Fitting a minibinder to phage replication protein O

A tryptophan sits in a loop of the target, just after a pair of glycines, offering a broad aromatic ring beside a stretch of accessible backbone. The target is phage replication protein O from Glaesserella parasuis, possibly just one domain of it, and the binder is a helical miniprotein of 76 residues. Every structure and binding verdict here comes from computation, with nothing measured.

Target sequence: MKCEQHSAKPEKIKSPPMDYQAVADLYNQANQNSGSRLPMVEKINDARRKGIKKLMAELREPSLECAELYFNALFASLRPFHTGENGGWVANFDWAIRPATVLKVREGAL

Starting binder: QKLKDSKKDIKKFLEIIADFLKDILENLKADDPDRVMEKLSLKYNKRFKTLPESFRKRNKKIFQSIKSEAFDLMLQ

Modelled complex:
């Protein structure tokens, strides 16, 4: 995985629609790989599309590679609070893609 | 009688829910909602455990749903 290789390749084309389903699929794969502890993404509404745009802008690069690394780190960082083991709230995709959550995972503060 | 015990337990449960929702309303714009959510989850799970075990088993799912809905509002 080469997210650390930040080549000077231009990222100038932002006009085409982002592949929102690919991002959701990466989340679902990371979730499954960690034991399916959180709800899967089944549908991508307008709010989720906006959230995915914010996620991609928060990553080191707006790439599927960086999204995959982030989701793997996220699922490795979950605590009983996030998985509902303490009762009440279970984390979900909408929480996972918030820039504040990205920052917490990056800083080891989740 | 089952129903009589349920009314007393229901009243206590409603008081727990009302207090929880008041705390949610007071914290809707918290700078770090994750930490507030975790603090409130621990506080009110502890209060829920003061109810009889049979009542808790019957009502755990609805209590979890109420907390989940309220926490989702905090994250918006």
């Amino acid at each position: 995985m080469k997210c650390e290789q930040h080549s000077a390749k231009p990222e100038k084309i932002k006009s085409p629609p982002m592949d929102y389903q690919a991002v959701a699929d990466l989340y679902n794969q990371a979730n499954q790989n960690s034991g399916s502890r959180l709800p899967m993404v089944e549908k991508i509404n307008d709010a989720r599309r906006k959230g995915i745009k914010k996620l991609m802008a928060e990553l080191r690069e707006p790439s599927l590679e960086c999204a995959e690394l982030y989701f793997n780190a996220l699922f490795a960082s979950l605590r009983p609070f996030h998985t509902g083991e303490n009762g009440g709230w279970v984390a979900n995709f909408d929480w996972a893609i918030r820039p504040a959550t990205v920052l917490k995972v990056r800083e080891g503060a989740l | 009688q089952k129903l009589k015990d349920s009314k007393k337990d229901i009243k206590k449960f409603l008081e727990i829910i009302a207090d929880f929702l008041k705390d949610i309303l007071e914290n809707l714009k918290a700078d770090d909602p994750d930490r507030v959510m975790e603090k409130l989850s621990l506080k009110y799970n502890k209060r829920f455990k003061t109810l009889p075990e049979s009542f808790r088993k019957r009502n755990k799912k609805i209590f979890q749903s109420i907390k989940s809905e309220a926490f989702d509002l905090m994250l918006q």

That tryptophan is the target's Trp89. Around it lie the target's Phe81 and Trp95, the loop residues Asn86, Gly87 and Gly88, and the positively charged Arg79, Arg98 and Lys104. The binder faces them with its second and third helices. Each variant is compared with the parent, the best design up to that point, and every edit is to the binder.

What happens to binding in the Phe71Leu variant? Prediction: it likely goes down, so the parent stays. Leucine still rests against the target's Trp89 from the third helix, but the binder's Met37 loses the target's Phe81, and its Ser41 and Lys67 lose the glycine pair. A new backbone hydrogen bond from the binder's Gln64 does not appear to compensate. The larger, flatter phenylalanine probably seats the helices better.

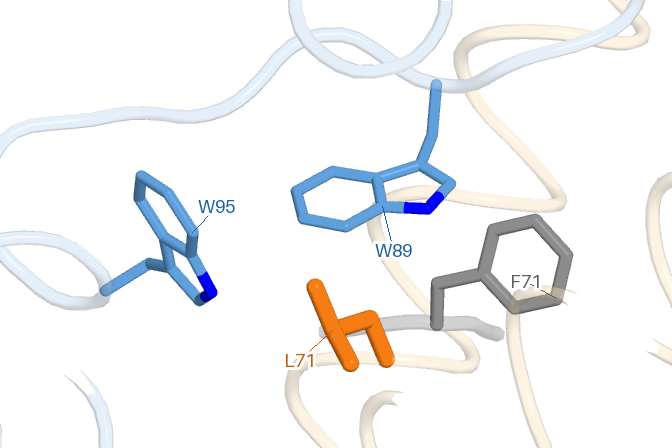
Phe71Leu beside the target's Trp89 and Trp95, with the old side chain gray, the new one orange and target residues blue. In every panel, a dashed line is a polar contact in that particular model; some don't hold up in repeat predictions, and the text doesn't count them.

True or false: with Glu15Lys and Lys49Glu, the binder holds the target less well than the parent does. Prediction: false, it binds about as well, and the parent stays. These positions, in the first and second helices, make no lasting contact with the target before or after, which may be why both charges can be reversed together.

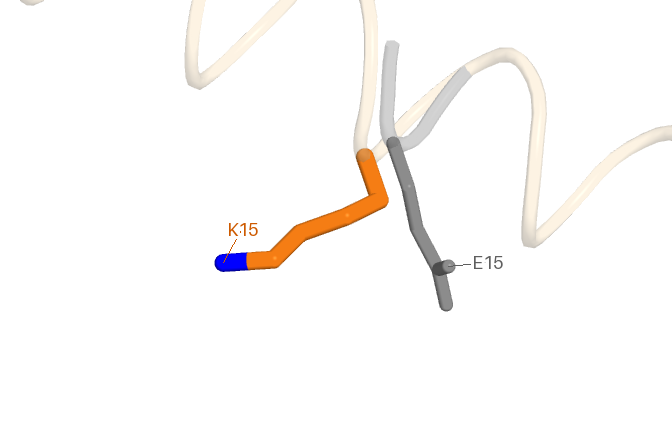
Glu15Lys, with no target residue near enough to draw.

What do Glu38Ala and Asn45Leu do to the strength of the complex? Prediction: they weaken it greatly. In the parent's second helix, Glu38 forms a salt bridge with the target's Arg79 and leans on its Phe81, while Asn45 hydrogen bonds to the backbone of its Asn86 and Gly87. Neither new side chain can supply those polar interactions. The variant has no reliable placement, and the blame cannot be divided.

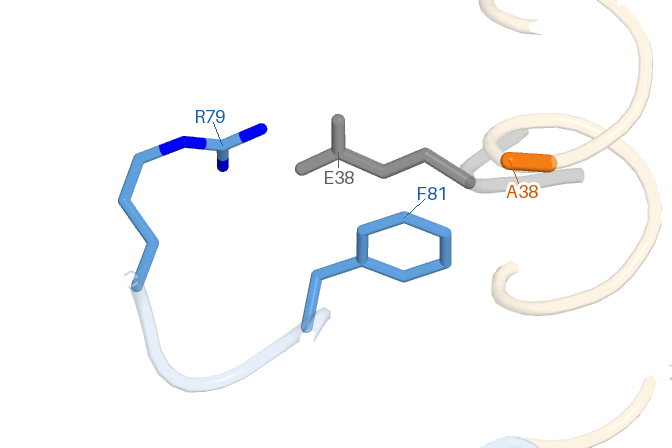
Glu38Ala near the target's Arg79 and Phe81, with the variant laid onto the parent's pose.

Is binding lower or higher after Asp34Arg and Ser68Tyr? Prediction: much lower. The binder's Asp34, early in the second helix, hydrogen bonds to the target's Trp95 and lies against its Lys104. Ser68, in the third helix, only grazes the target's Gly88 and Trp89. The variant's position is uncertain, but arginine could be repelled by the nearby positive charges, or tyrosine could crowd the loop.

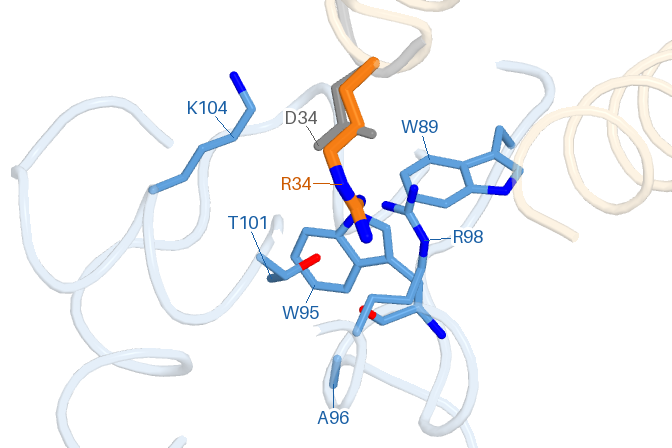
Asp34Arg near the target's Trp95, Arg98 and Lys104, with the variant laid onto the parent's pose.

How does binding respond to Glu38Tyr and Ser68Ala? Prediction: it likely drops steeply. Tyrosine keeps the contact with the target's Phe81 but gives up the salt bridge to its Arg79. Alanine settles against the target's Gly88, while hydrogen bonds to its Gly87 disappear. The missing charge pair is a plausible cause, though the two edits are not separated.

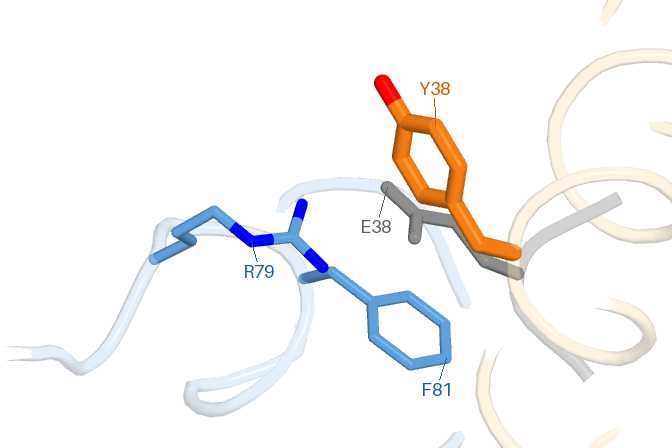
Glu38Tyr beside the target's Arg79 and Phe81.

True or false: Gln64Arg and Lys67Arg leave the binder less able to hold the target. Prediction: false, binding is about equal, and the parent is kept. Both original third-helix residues lie against the target's Gly88. Arg64 moves to the target's Gly84, and Arg67 hydrogen bonds to the backbone of its Gly87 and Gly88, while the binder's Asn45 lets go of Gly87. The gains and losses seem to cancel.

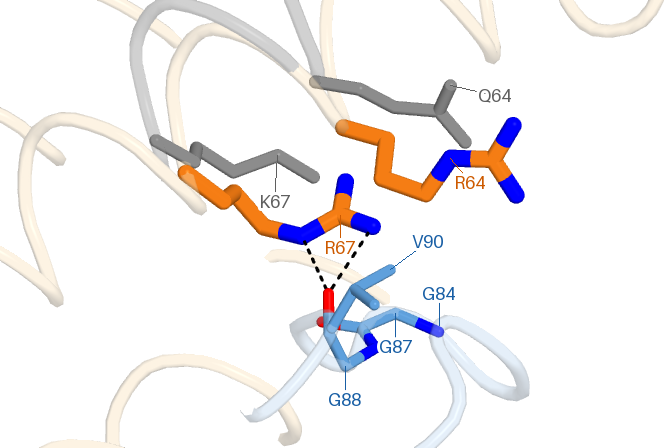
Gln64Arg and Lys67Arg near the target's Gly84, Gly87 and Gly88.

What does Asp32Gly do to the strength of the complex? Prediction: it weakens it sharply. Asp32, in the loop before the binder's second helix, forms a salt bridge with the target's Lys104, which glycine hardly reaches. This lone edit suggests that the lysine needs a polar partner, although glycine may also loosen the binder's loop.

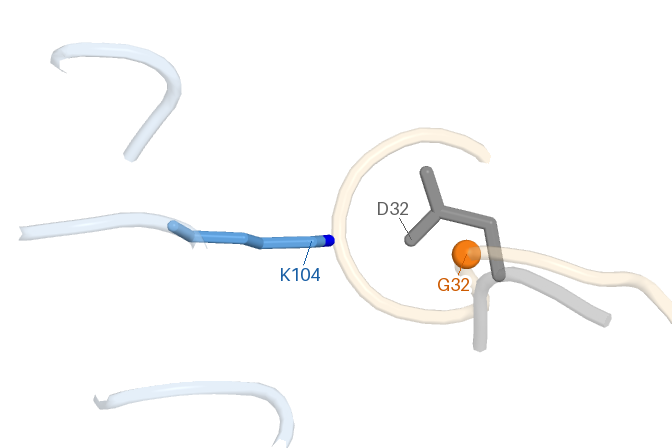
Asp32Gly beside the target's Lys104.

Does binding end up lower or higher with Met37Glu and Ser68Gly? Prediction: far lower, with no dependable pose. In the parent, Met37 reaches from the second helix to the target's Phe81 and Trp89. Burying a charge between those rings would be costly, and glycine at 68 could destabilize the third helix. Either might be responsible.

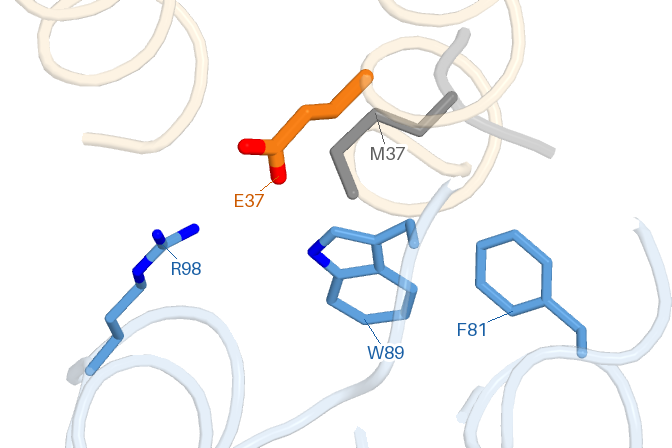
Met37Glu near the target's Phe81, Trp89 and Arg98.

What happens to binding with Leu75Ser? Prediction: it likely falls a long way. Leu75, at the end of the third helix, nestles against the target's Trp89 and Trp95. Serine instead hydrogen bonds to the target's Arg98, and the binder shifts. Its Asp72 gains a salt bridge to that arginine, but its hydrogen bonds to Trp95 and Gly87 break. The two tryptophans apparently need a sizable nonpolar partner.

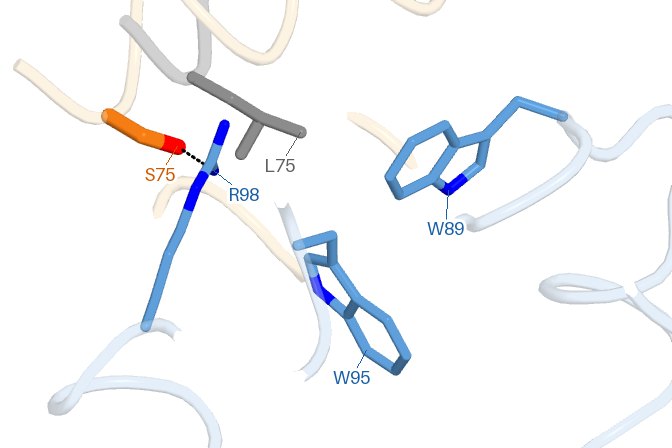
Leu75Ser near the target's Trp89, Trp95 and Arg98.

True or false: with Asp34Asn and Glu38Asp, the binder no longer matches the parent's grip. Prediction: true, it binds far less well and cannot be placed with confidence. The edits look mild, but one removes a negative charge beside the target's Lys104 and the other shortens the acid that reaches its Arg79. Charge, reach or both may matter.

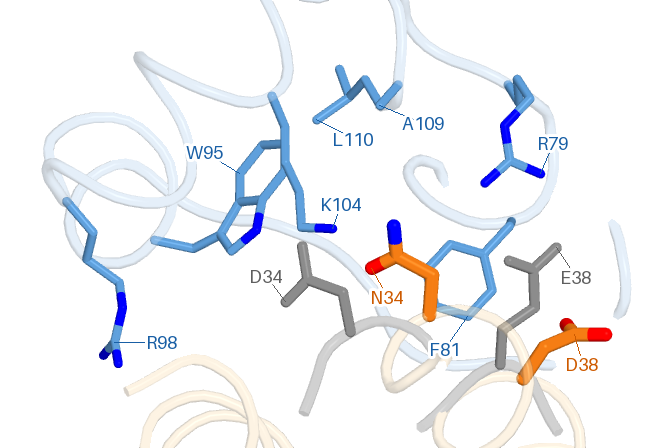
Asp34Asn and Glu38Asp near the target's Arg79, Phe81, Trp95 and Lys104.

What do Pro33Asn and Asp34Asn do to the complex? Prediction: they make it much weaker. Position 33 stays clear of the target either way. Asn34 lies against the target's Phe81, abandoning aspartate's contacts with its Trp95 and Lys104. Every variant that replaces Asp34 fares badly, which points to the acid, but each has a second edit. Here, losing proline could disturb the start of the helix.

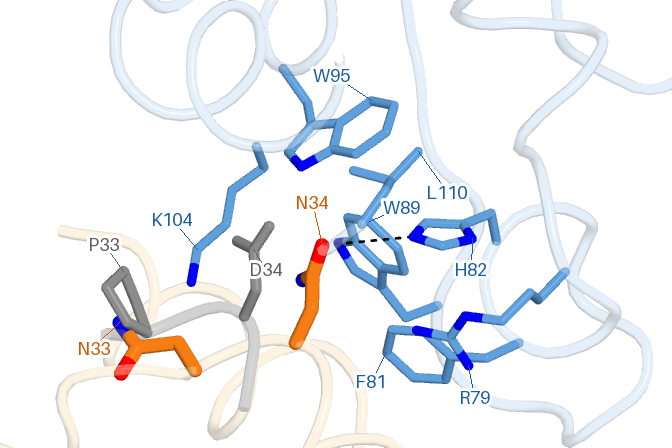
Pro33Asn and Asp34Asn near the target's Phe81, Trp95 and Lys104.

Is binding lower or higher after Ser68Gln? Prediction: higher, and this variant becomes the parent. Where serine only brushes the loop, glutamine lies against the target's Trp89 and hydrogen bonds to the backbone of its Val90. Its length and amide tip seem to suit both jobs, outweighing the hydrogen bonds that the binder's Ser41 and Asn45 lose to the target's Gly87.

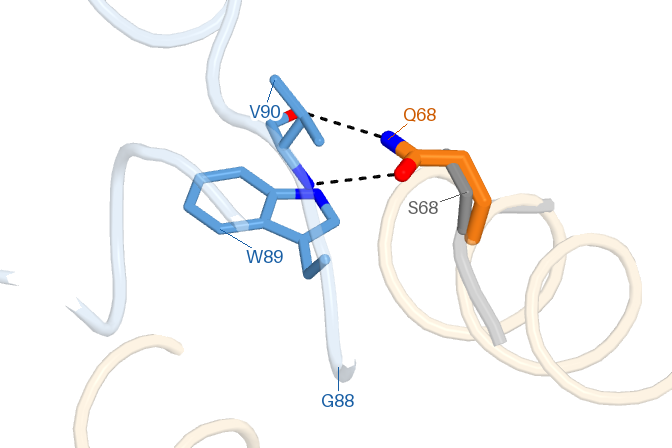
Ser68Gln beside the target's Gly88, Trp89 and Val90.

With Gln68 in place, what happens to binding in the Ser41Asn variant? Prediction: it likely stays put, and so does the parent. This second-helix serine now just skims the target's Gly88. Asparagine adds only glancing contact with the target's Phe81 and Gly87, so there appears to be room for it but little reward.

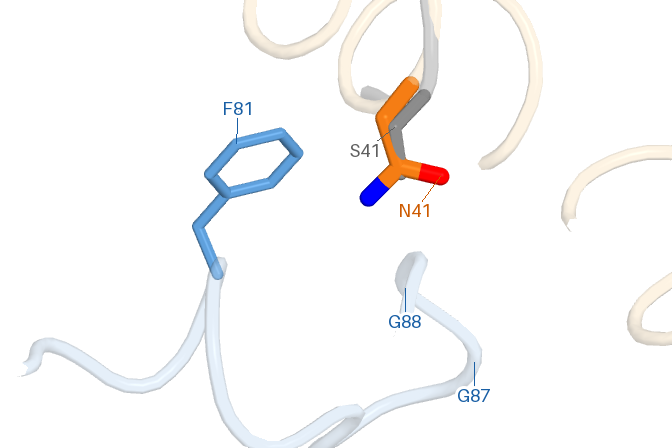
Ser41Asn near the target's Phe81, Gly87 and Gly88.

True or false: with Asp32Gln and Asn45His, the binder holds the target less well than its parent. Prediction: false, it binds better, and both edits join Gln68 in the new parent. Gln32 hydrogen bonds to the target's Lys104, and the binder's Asp34 takes over the salt bridge, leaving the target's Trp95 and Arg98. Position 32 can therefore do without a charge here.

His45 keeps the hydrogen bond to the backbone of the target's Asn86, adds another to that residue and rests against it. The binder's Gln64 also gains a hold on the target's Gly87 and Gly88. Neither edit can claim the gain alone.

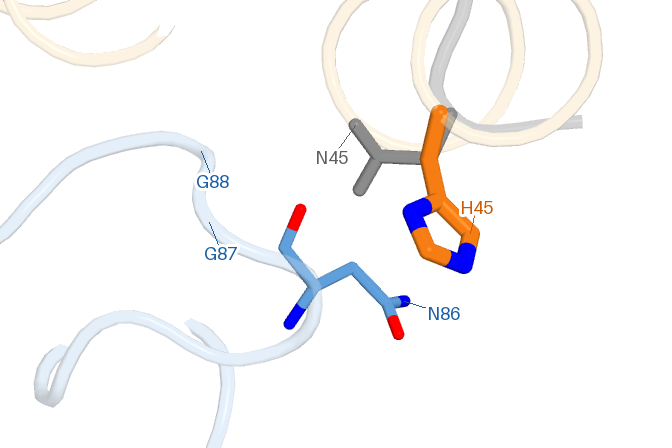
Asn45His beside the target's Asn86, Gly87 and Gly88.

What do Ser41Asp and Lys67Ile do to the strength of the complex? Prediction: they weaken it severely. Isoleucine touches the target's Gly88 and Trp89 but cannot make lysine's hydrogen bond to the backbone of Gly87. Aspartate presses on the target's Phe81, near where serine grazes its Glu85. An acid between an aromatic ring and another acid looks unfavorable, but either edit could be the cause.

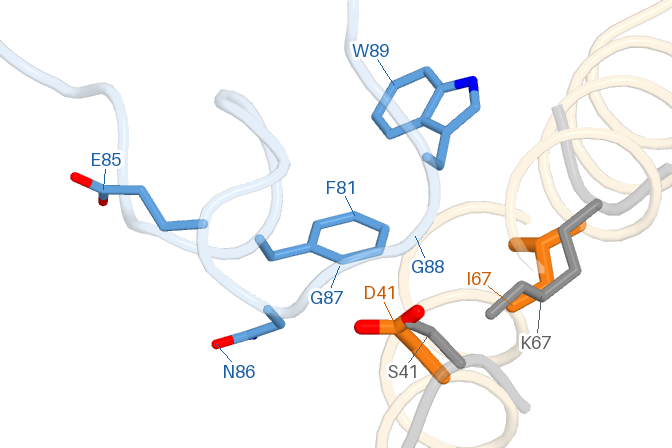
Ser41Asp and Lys67Ile near the target's Phe81, Glu85, Gly87 and Trp89.

Is binding lower or higher after Ser54Ala? Prediction: lower, so serine stays. Neither side chain at this third-helix position has a steady contact with the target, and the interface offers no explanation.

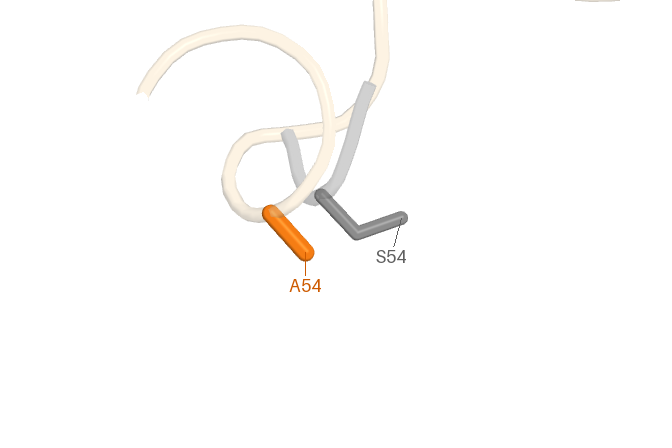
Ser54Ala, with no target residue near enough to draw.

What happens to binding with Ser41Asp and Phe71Leu? Prediction: it likely goes down heavily. Asp41 again meets the target's Phe81, and Leu71 still touches its Trp89. The binder's Gln32 releases the target's Lys104, and its Lys67 swaps the backbone of Gly87 for that of Asn86. Phe71Leu alone costs less in the starting design, so aspartate may add to the damage, though the parents differ.

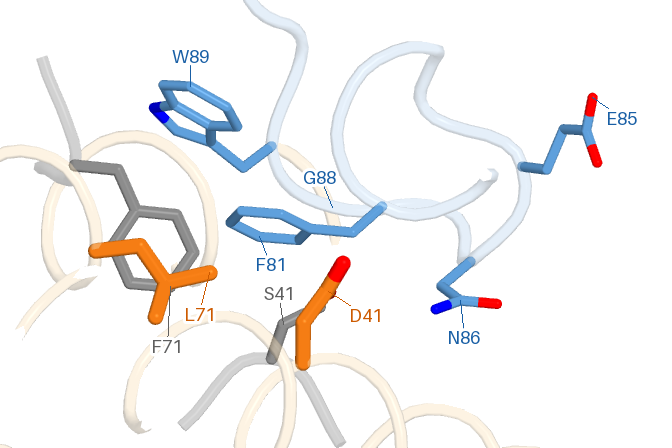
Ser41Asp and Phe71Leu near the target's Phe81, Glu85 and Trp89.

True or false: with His45Val, the binder no longer binds as well as the parent. Prediction: true, so histidine is retained. Valine's side chain cannot hydrogen bond and makes only faint contact with the target's Asn86, Gly87 and Gly88. The binder's Gln64 loses its hold on the glycines too. This loop seems to prefer a polar partner at 45.

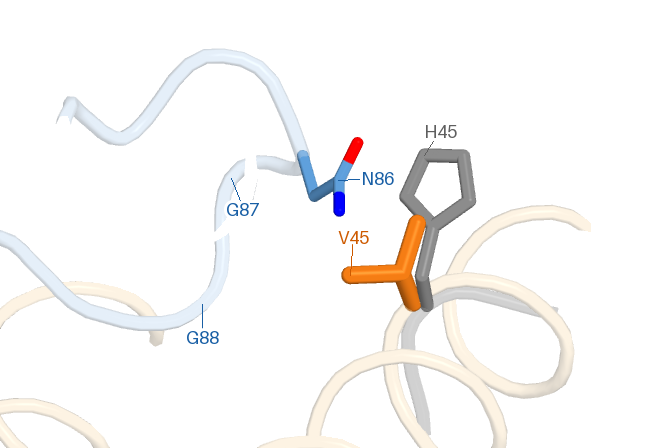
His45Val beside the target's Asn86, Gly87 and Gly88.

The best design overall carries Asp32Gln, Asn45His and Ser68Gln. It is predicted to bind far better than the start, with a confidently modelled interface.

Final binder: QKLKDSKKDIKKFLEIIADFLKDILENLKADQPDRVMEKLSLKYHKRFKTLPESFRKRNKKIFQSIKQEAFDLMLQ

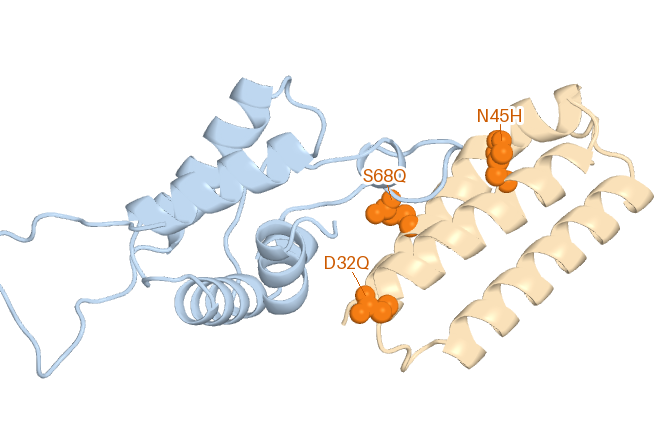
The final complex, with the target pale blue, the binder pale orange and the side chains that differ from the start as orange spheres.

The predictions favor a binder that covers the target's Phe81, Trp89 and Trp95 with substantial nonpolar side chains: Met37, Phe71 and Leu75. Single edits support the last two directly. Along the target's loop from Asn86 to Val90, they favor side chains long enough to reach and able to hydrogen bond, especially Gln68 and His45, assisted by Gln64 and Lys67.

For the target's Arg79 and Lys104, the favored partners are Glu38 and Asp34, with a polar side chain such as glutamine at 32, although the evidence for those two acids comes from paired edits. The predictions argue against glycine at 32, smaller side chains at 71 or 75 and valine at 45, and, less certainly, against an acid at 37 or 41, beside the target's Phe81.